Q: What is the target, and where is the binding site?

A: It is a bAvd-like domain-containing protein from Bacteria candidate phyla, possibly just one domain of it. The site is almost entirely helical and mixes aromatic, aliphatic and charged side chains.

Q: The starting point is a 71-residue minibinder, and these are the two chains.

Target: MNNLDDMPLYISMYKLLKYLYLLVRNFRKEYKYTLGQTILECAWDVLDEIISANTVPNNEKSAIILSASASFDRLKSRLRMAHELKLIAHKQYAHIISQNEEIGKMLSGWYAWAQKQKSV

Binder: MSFLELMDMVAAEDPRAKKLYDKIFVEDDYTKEEAKEMKRLQLEALEESGAELSEKEEKRMFAFFEMLINN

A model of the two together, with the target as the first chain:
Amino acid sequence: MNNLDDMPLYISMYKLLKYLYLLVRNFRKEYKYTLGQTILECAWDVLDEIISANTVPNNEKSAIILSASASFDRLKSRLRMAHELKLIAHKQYAHIISQNEEIGKMLSGWYAWAQKQKSV
Amino acid sequence: MSFLELMDMVAAEDPRAKKLYDKIFVEDDYTKEEAKEMKRLQLEALEESGAELSEKEEKRMFAFFEMLINN
């Protein structure tokens, strides 16, 4: 059994997801179950796709990692919207940007590695 | 019903859940037993209310608590 507890990308996304539940739960009611719910859905899509990519053979990983990156782009877009709507404070958003930068680098590196695995 | 909706309902209606919510999410200082208790309260509330989560939401709820309990 692969131990996701040792995968930095998984740990970082899990921590972000947990933080997002705290933030979204405090959104104004007009946005909590609309924009807020879609934020959580995008974050879950990234996590689910990381888990899926981790479980398949190396030569099949790149397509799933690409999908995870697309889900992550949707997440970032919705988080920016939430910040523009004043649902996320400036300090909170700065923290999220820092975490997103780390996650983005890990996704990009994993994708590049996985693309090389397609020829094996 | 979504996992978010369930969490809001349980925290609003049960002081035990509100306290556990604060330990898990606000303080980030909780035990495995506290995470298990929060899971139990969520499941109890579903049963008592008769509400249902979609298969997707249910799987995500269980995965979320597994992550809390094992970390």
């Amino acid at each position: 059994m692969n131990n996701l507890d040792d995968m930095p990308l998984y740990i970082s996304m899990y921590k972000l997801l947990k933080y997002l539940y705290l933030l979204v739960r405090n959104f104004r009611k007009e946005y909590k179950y609309t924009l807020g719910q879609t934020i959580l859905e995008c974050a879950w899509d990234v996590l689910d796709e990381i888990i899926s990519a981790n479980t398949v053979p190396n030569n099949e990983k790149s397509a799933i990692i690409l999908s995870a990156s697309a889900s992550f782009d949707r997440l970032k877009s919705r988080l920016r919207m939430a910040h523009e709507l004043k649902l996320i404070a400036h300090k909170q958003y700065a923290h999220i940007i820092s975490q997103n930068e780390e996650i983005g680098k890990m996704l990009s590196g994993w994708y590049a590695w996985a693309q090389k695995q397609k020829s094996v | 019903m979504s996992f978010l909706e369930l969490m809001d309902m349980v925290a609003a209606e049960d002081p035990r859940a509100k306290k556990l919510y604060d330990k898990i999410f606000v303080e980030d200082d909780y035990t495995k037993e506290e995470a298990k208790e929060m899971k139990r309260l969520q499941l109890e509330a579903l049963e008592e209310s008769g509400a249902e989560l979609s298969e997707k939401e249910e799987k995500r709820m269980f995965a979320f608590f597994e992550m809390l309990i094992n970390n």

How do they meet?

A: Binder helix 1 lies against target Y21, V24, R25, Y33 and L40, helix 2 against K18, Y21, L22 and R25, and helix 4 against a stretch including Y10, Y14 and W44. All structures and binding outcomes here are computed predictions, not measurements.

Q: Taking the starting binder as the reference, what does M7F do?

A: It is predicted to weaken binding greatly. The methionine in helix 1 rests on target Y21, whereas phenylalanine finds no lasting partner. Binder S2 also loses its hydrogen bond to target Q37. A rigid ring probably fits poorly where a flexible chain could settle.

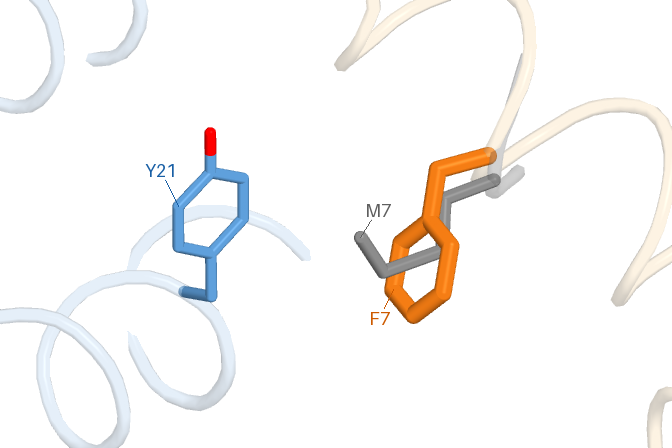
Binder mutation M7F beside target Y21, with the old side chain gray, the new one orange and target residues blue. These views use one predicted model apiece and draw its polar contacts as dashes; only those that persist from model to model count as bonds in the text.

Q: What about F3I+E57L?

A: This design is predicted to bind far more weakly. Isoleucine in helix 1 still meets target Y21, and leucine in helix 4 removes a negative charge near target E41 without making a contact itself. Binder L4 gains target K32, while binder D8 no longer lies against target R25. Any relief of repulsion is apparently outweighed, but neither mutation can be blamed individually.

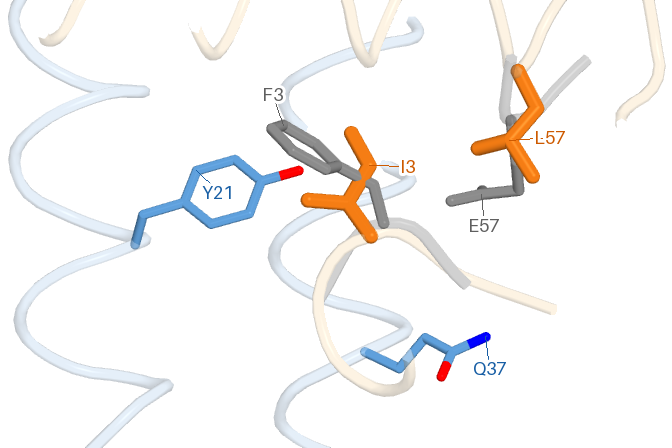
Binder mutations F3I+E57L, with target Y21 and Q37.

Q: And Y21W+D29T in the binder?

A: Predicted binding is essentially unchanged, so the reference stays. In helix 2, the binder's tyrosine touches target L22 and R25, and tryptophan keeps only R25. Loop position 29 has no stable contact either way. Binder M7 picks up target R25, while D8 loses its close fit there and M67 loses target Y10.

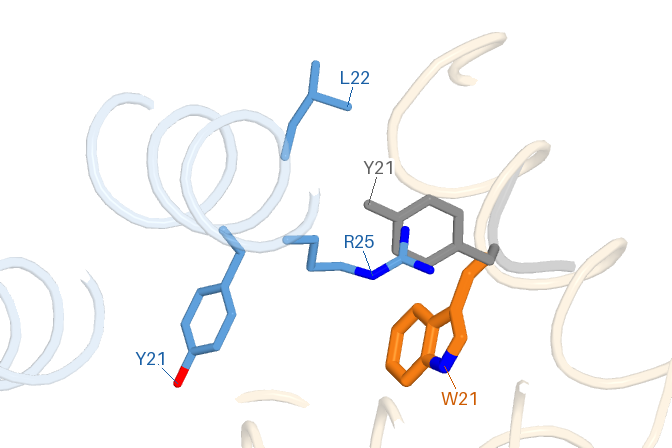
Binder mutation Y21W, with target Y21, L22 and R25.

Q: How does A63L+N70K fare?

A: The pair is predicted to strengthen binding and becomes the reference. Both are in helix 4. Leucine offers target W44 more nonpolar surface than alanine does, and lysine forms a salt bridge with target D5 where asparagine had no partner. Binder K56 and R60 also gain salt bridges to target E41, and F64 reaches target K18. Fuller packing and charge pairing could both contribute.

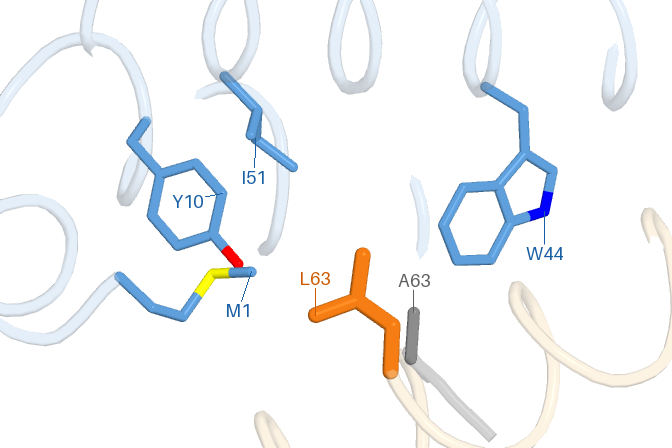
Binder mutation A63L, with target M1, Y10, W44 and I51.

Q: What happens with I24Q+L63Y?

A: Predicted binding is much weaker. In helix 2, the backbone hydrogen bond from position 24 to target K18 gives way to a glancing contact. Tyrosine at 63 keeps target W44, adds Y10 and I51, and hydrogen-bonds to Y10. Despite these and other gains, binder K70 loses its salt bridge to target D5, L4 loses V24, and F64 loses L17. The binder may be shifting, though either mutation could be responsible.

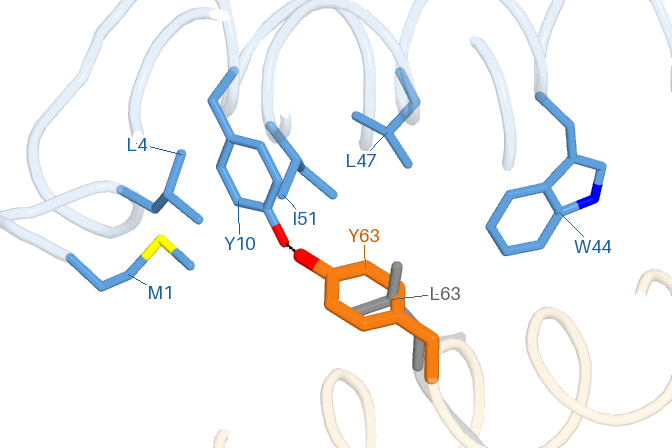
Binder mutation L63Y, with target residues including Y10, W44, L47 and I51.

Q: What does binder Y21W do alone?

A: It is predicted to bind more tightly, and is carried forward. In the reference the tyrosine touches only target R25, while tryptophan spans L22 as well. The broader ring plausibly covers the leucine and the arginine's hydrocarbon stem together. The earlier neutral design included D29T and lacked A63L+N70K, so context seems to matter.

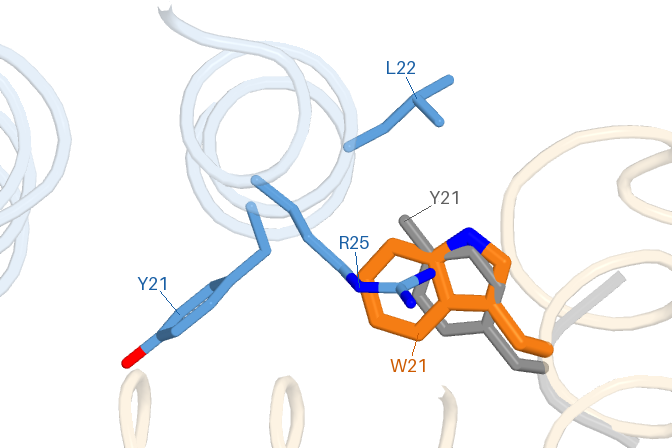
Binder mutation Y21W, with target Y21, L22 and R25.

Q: How about L68M?

A: It makes no appreciable difference to predicted binding and is not kept. Methionine in helix 4 preserves the backbone hydrogen bond to target Y14 but gives up leucine's contact with target K18. That contact may be worth little by itself.

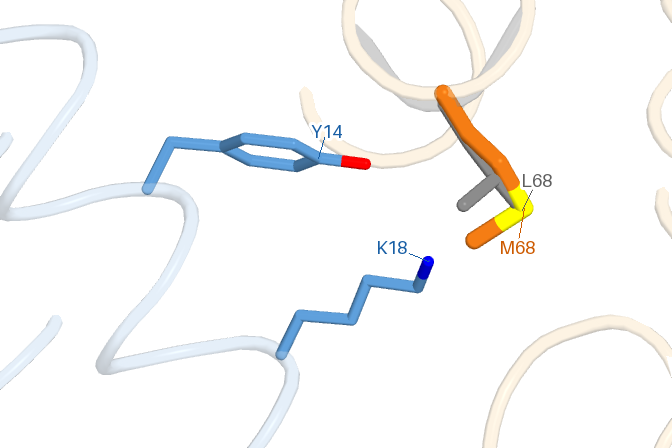
Binder mutation L68M, with target Y14 and K18.

Q: And E5M+I24R?

A: Together they are predicted to weaken binding sharply. In the reference, E5 in helix 1 lies against target Y33 and the backbone of I24 hydrogen-bonds to target K18. The mutant cannot be placed reliably on the target, so its contacts are unknown. Arginine near K18 might be repelled, but its effect cannot be separated from the methionine's.

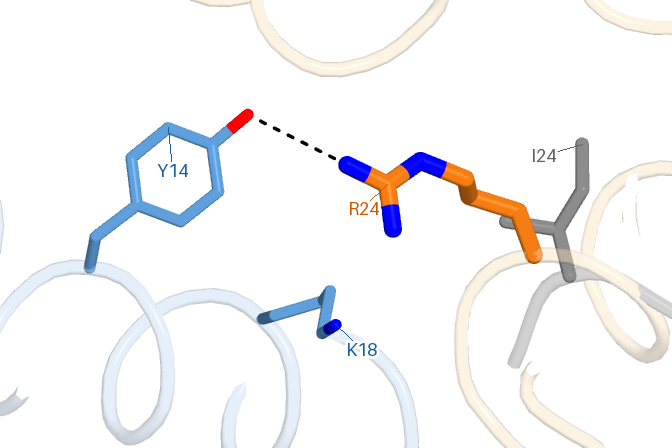
Binder mutation I24R, with target Y14 and K18.

Q: What comes of E5Q+N71F?

A: Tighter binding is predicted, making this the new reference. Glutamine keeps the glutamate's contact with target Y33 while dropping the charge. At the binder's C-terminus, asparagine has no steady partner, but phenylalanine settles against target D5, I11 and Y14. Covering that partly nonpolar patch is a plausible explanation, although neither mutation is assessed alone.

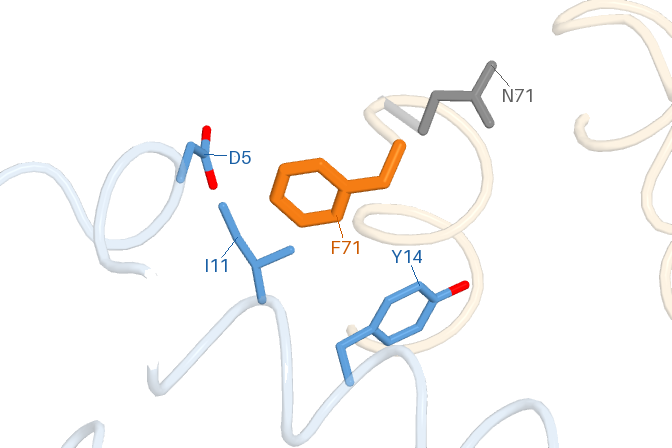
Binder mutation N71F, with target D5, I11 and Y14.

Q: What is the effect of L68F?

A: A large loss of binding is predicted. Phenylalanine touches target K18 just as leucine does, but other contacts disappear: binder W21 with target Y21, binder F25 with target L22, and binder F64 with target K18. Since methionine is tolerated here, the ring's bulk and stiffness may be disturbing its neighbors.

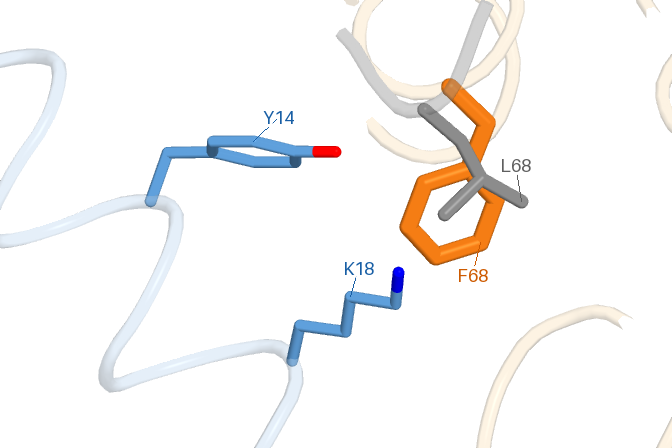
Binder mutation L68F, with target Y14 and K18.

Q: And L4D?

A: It is predicted to weaken binding. The leucine in helix 1 nestles among target Y21, V24, Y33 and L40. Aspartate hydrogen-bonds to target Y21 and W44 but loses V24 and Y33. Binder F3 moves from target Y21 to W44, S2 lets go of target Q37, and Q5 leaves target Y33. The new hydrogen bonds probably cannot repay the cost of putting a charge in a greasy pocket.

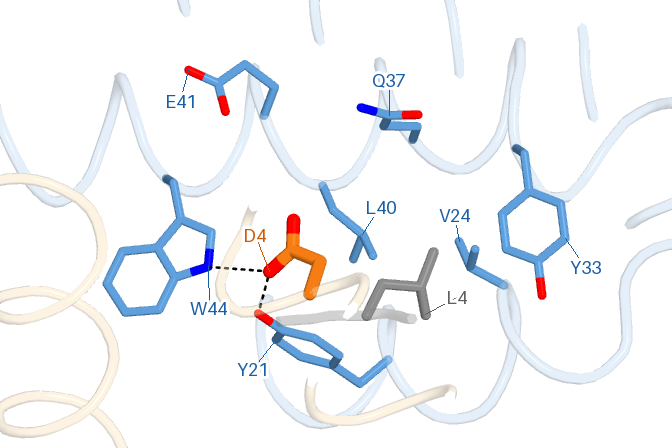
Binder mutation L4D, with target residues including Y21, V24, Y33, L40 and W44.

Q: How does L68Y compare with the reference?

A: It is predicted to bind much more weakly. Tyrosine loses leucine's contact with target K18 and finds no replacement. In helix 1, binder L4 loses target V24, and D8 no longer fits closely against target R25 and K32. Methionine also loses K18, without penalty, so the likelier problem is the aromatic ring, as with phenylalanine.

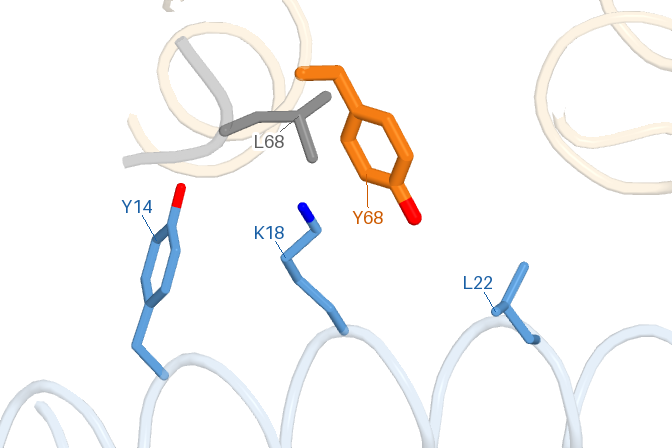
Binder mutation L68Y, with target Y14, K18 and L22.

Q: What about A11F?

A: Weaker binding is predicted. The alanine in helix 1 only grazes target R25, and phenylalanine makes fuller contact. However, binder S2 loses its hydrogen bond to target Q37, and binder W21 loses target Y21. The ring may crowd a spot already served by binder D8 and W21.

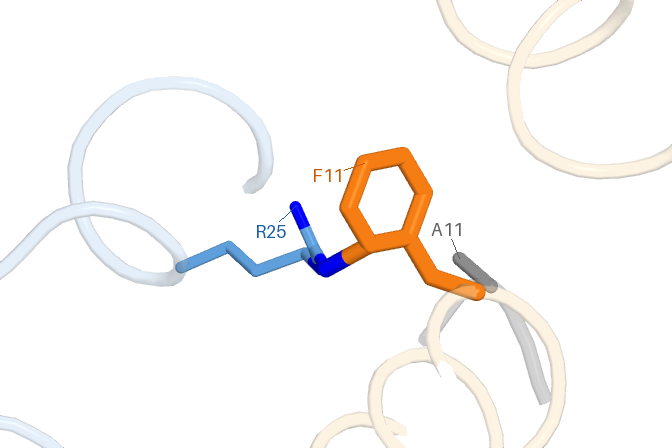
Binder mutation A11F, with target R25.

Q: And M7L+A11Q?

A: Predicted binding stays about level, and the reference stands. Leucine keeps methionine's contact with target Y21 and adds R25. Glutamine lies along target R25 and hydrogen-bonds to it, far more than alanine manages. Meanwhile, binder L4 trades target Y21 for R25, and D8 loses its packing with target R25 and K32. The gains and losses appear to cancel.

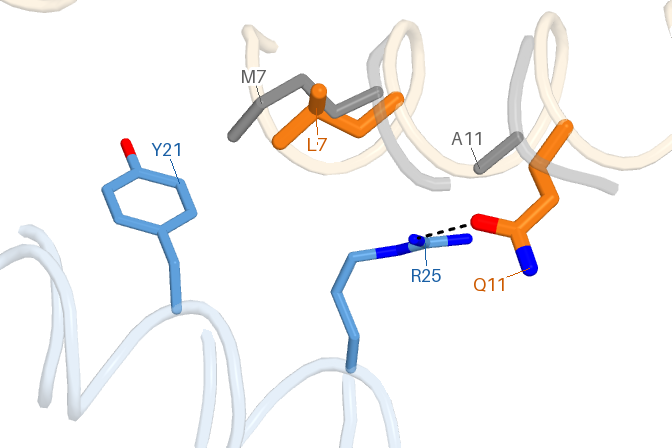
Binder mutations M7L+A11Q, with target Y21 and R25.

Q: What does F64L do?

A: It leaves predicted binding much the same and is not adopted. Leucine in helix 4 keeps phenylalanine's contacts with target Y21 and W44 but no longer reaches K18, and binder F25 loses target L22. Nonpolar contact with the target's rings seems to matter more here than being aromatic.

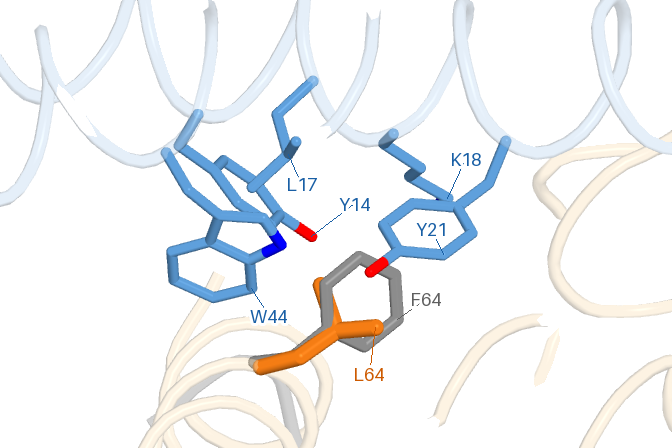
Binder mutation F64L, with target Y14, L17, K18, Y21 and W44.

Q: And D8N?

A: No real change in binding is predicted, so aspartate stays. In helix 1 it forms salt bridges with target R25 and K32 and a hydrogen bond with Y33. Asparagine loses the salt bridges but keeps the hydrogen bond and still lies against R25, while binder F64 gains target L17. The charge pairs may add little, as often happens when water competes for them.

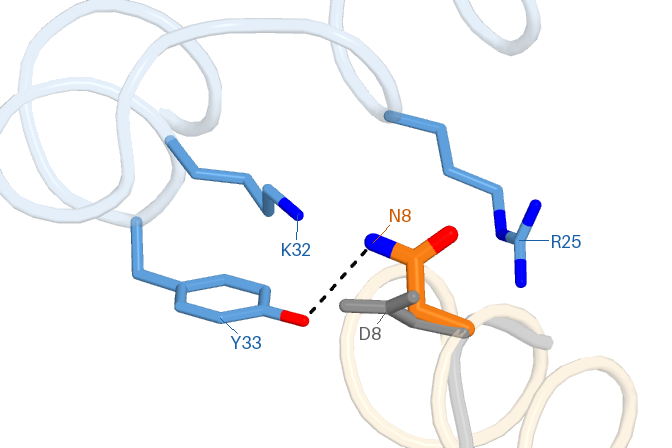
Binder mutation D8N, with target R25, K32 and Y33.

Q: Which design is best overall?

A: The one carrying E5Q+Y21W+A63L+N70K+N71F. It is predicted to bind far more tightly than the start, with a confidently modelled interface.

Its sequence is: MSFLQLMDMVAAEDPRAKKLWDKIFVEDDYTKEEAKEMKRLQLEALEESGAELSEKEEKRMFLFFEMLIKF

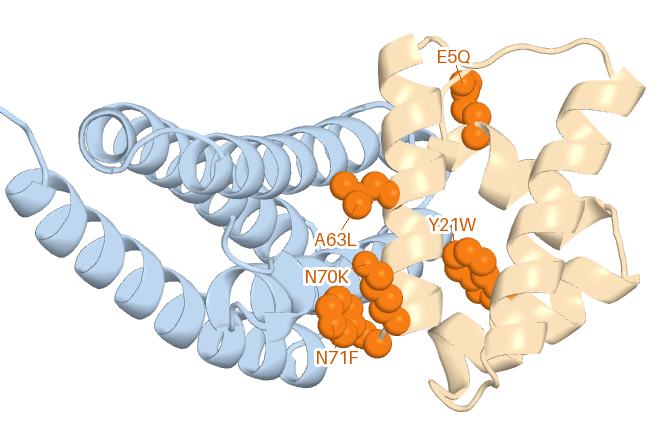
The final complex, with the target pale blue, the binder pale orange and side chains that differ from the start as orange spheres.

Q: What does this target want from a binder?

A: The predictions favor nonpolar coverage of target Y21, W44 and their surroundings. On the binder, that means leucine at 4 in the pocket by target V24, Y33 and L40, a non-aromatic hydrophobic chain at 7, and tryptophan at 21 across target L22 and R25. Phenylalanines at 3 and 25 also meet target Y21, and either phenylalanine or leucine serves at 64.

Along helix 4 and its tail, they favor leucine at 63 against target W44, lysine at 70 facing target D5, and phenylalanine at 71 against target I11 and Y14, though each arrives in a paired mutation. Binder K56 and R60 complement the acidic patch around target E41, while position 8 needs no charge and accepts asparagine.

The predictions disfavor aspartate at binder position 4, phenylalanine at 7 or 11, and aromatic rings at 68, where leucine or methionine fits. Isoleucine at 24 is safer kept, since both paired designs replacing it fare poorly. A new contact is worth little if it unsettles those already in place.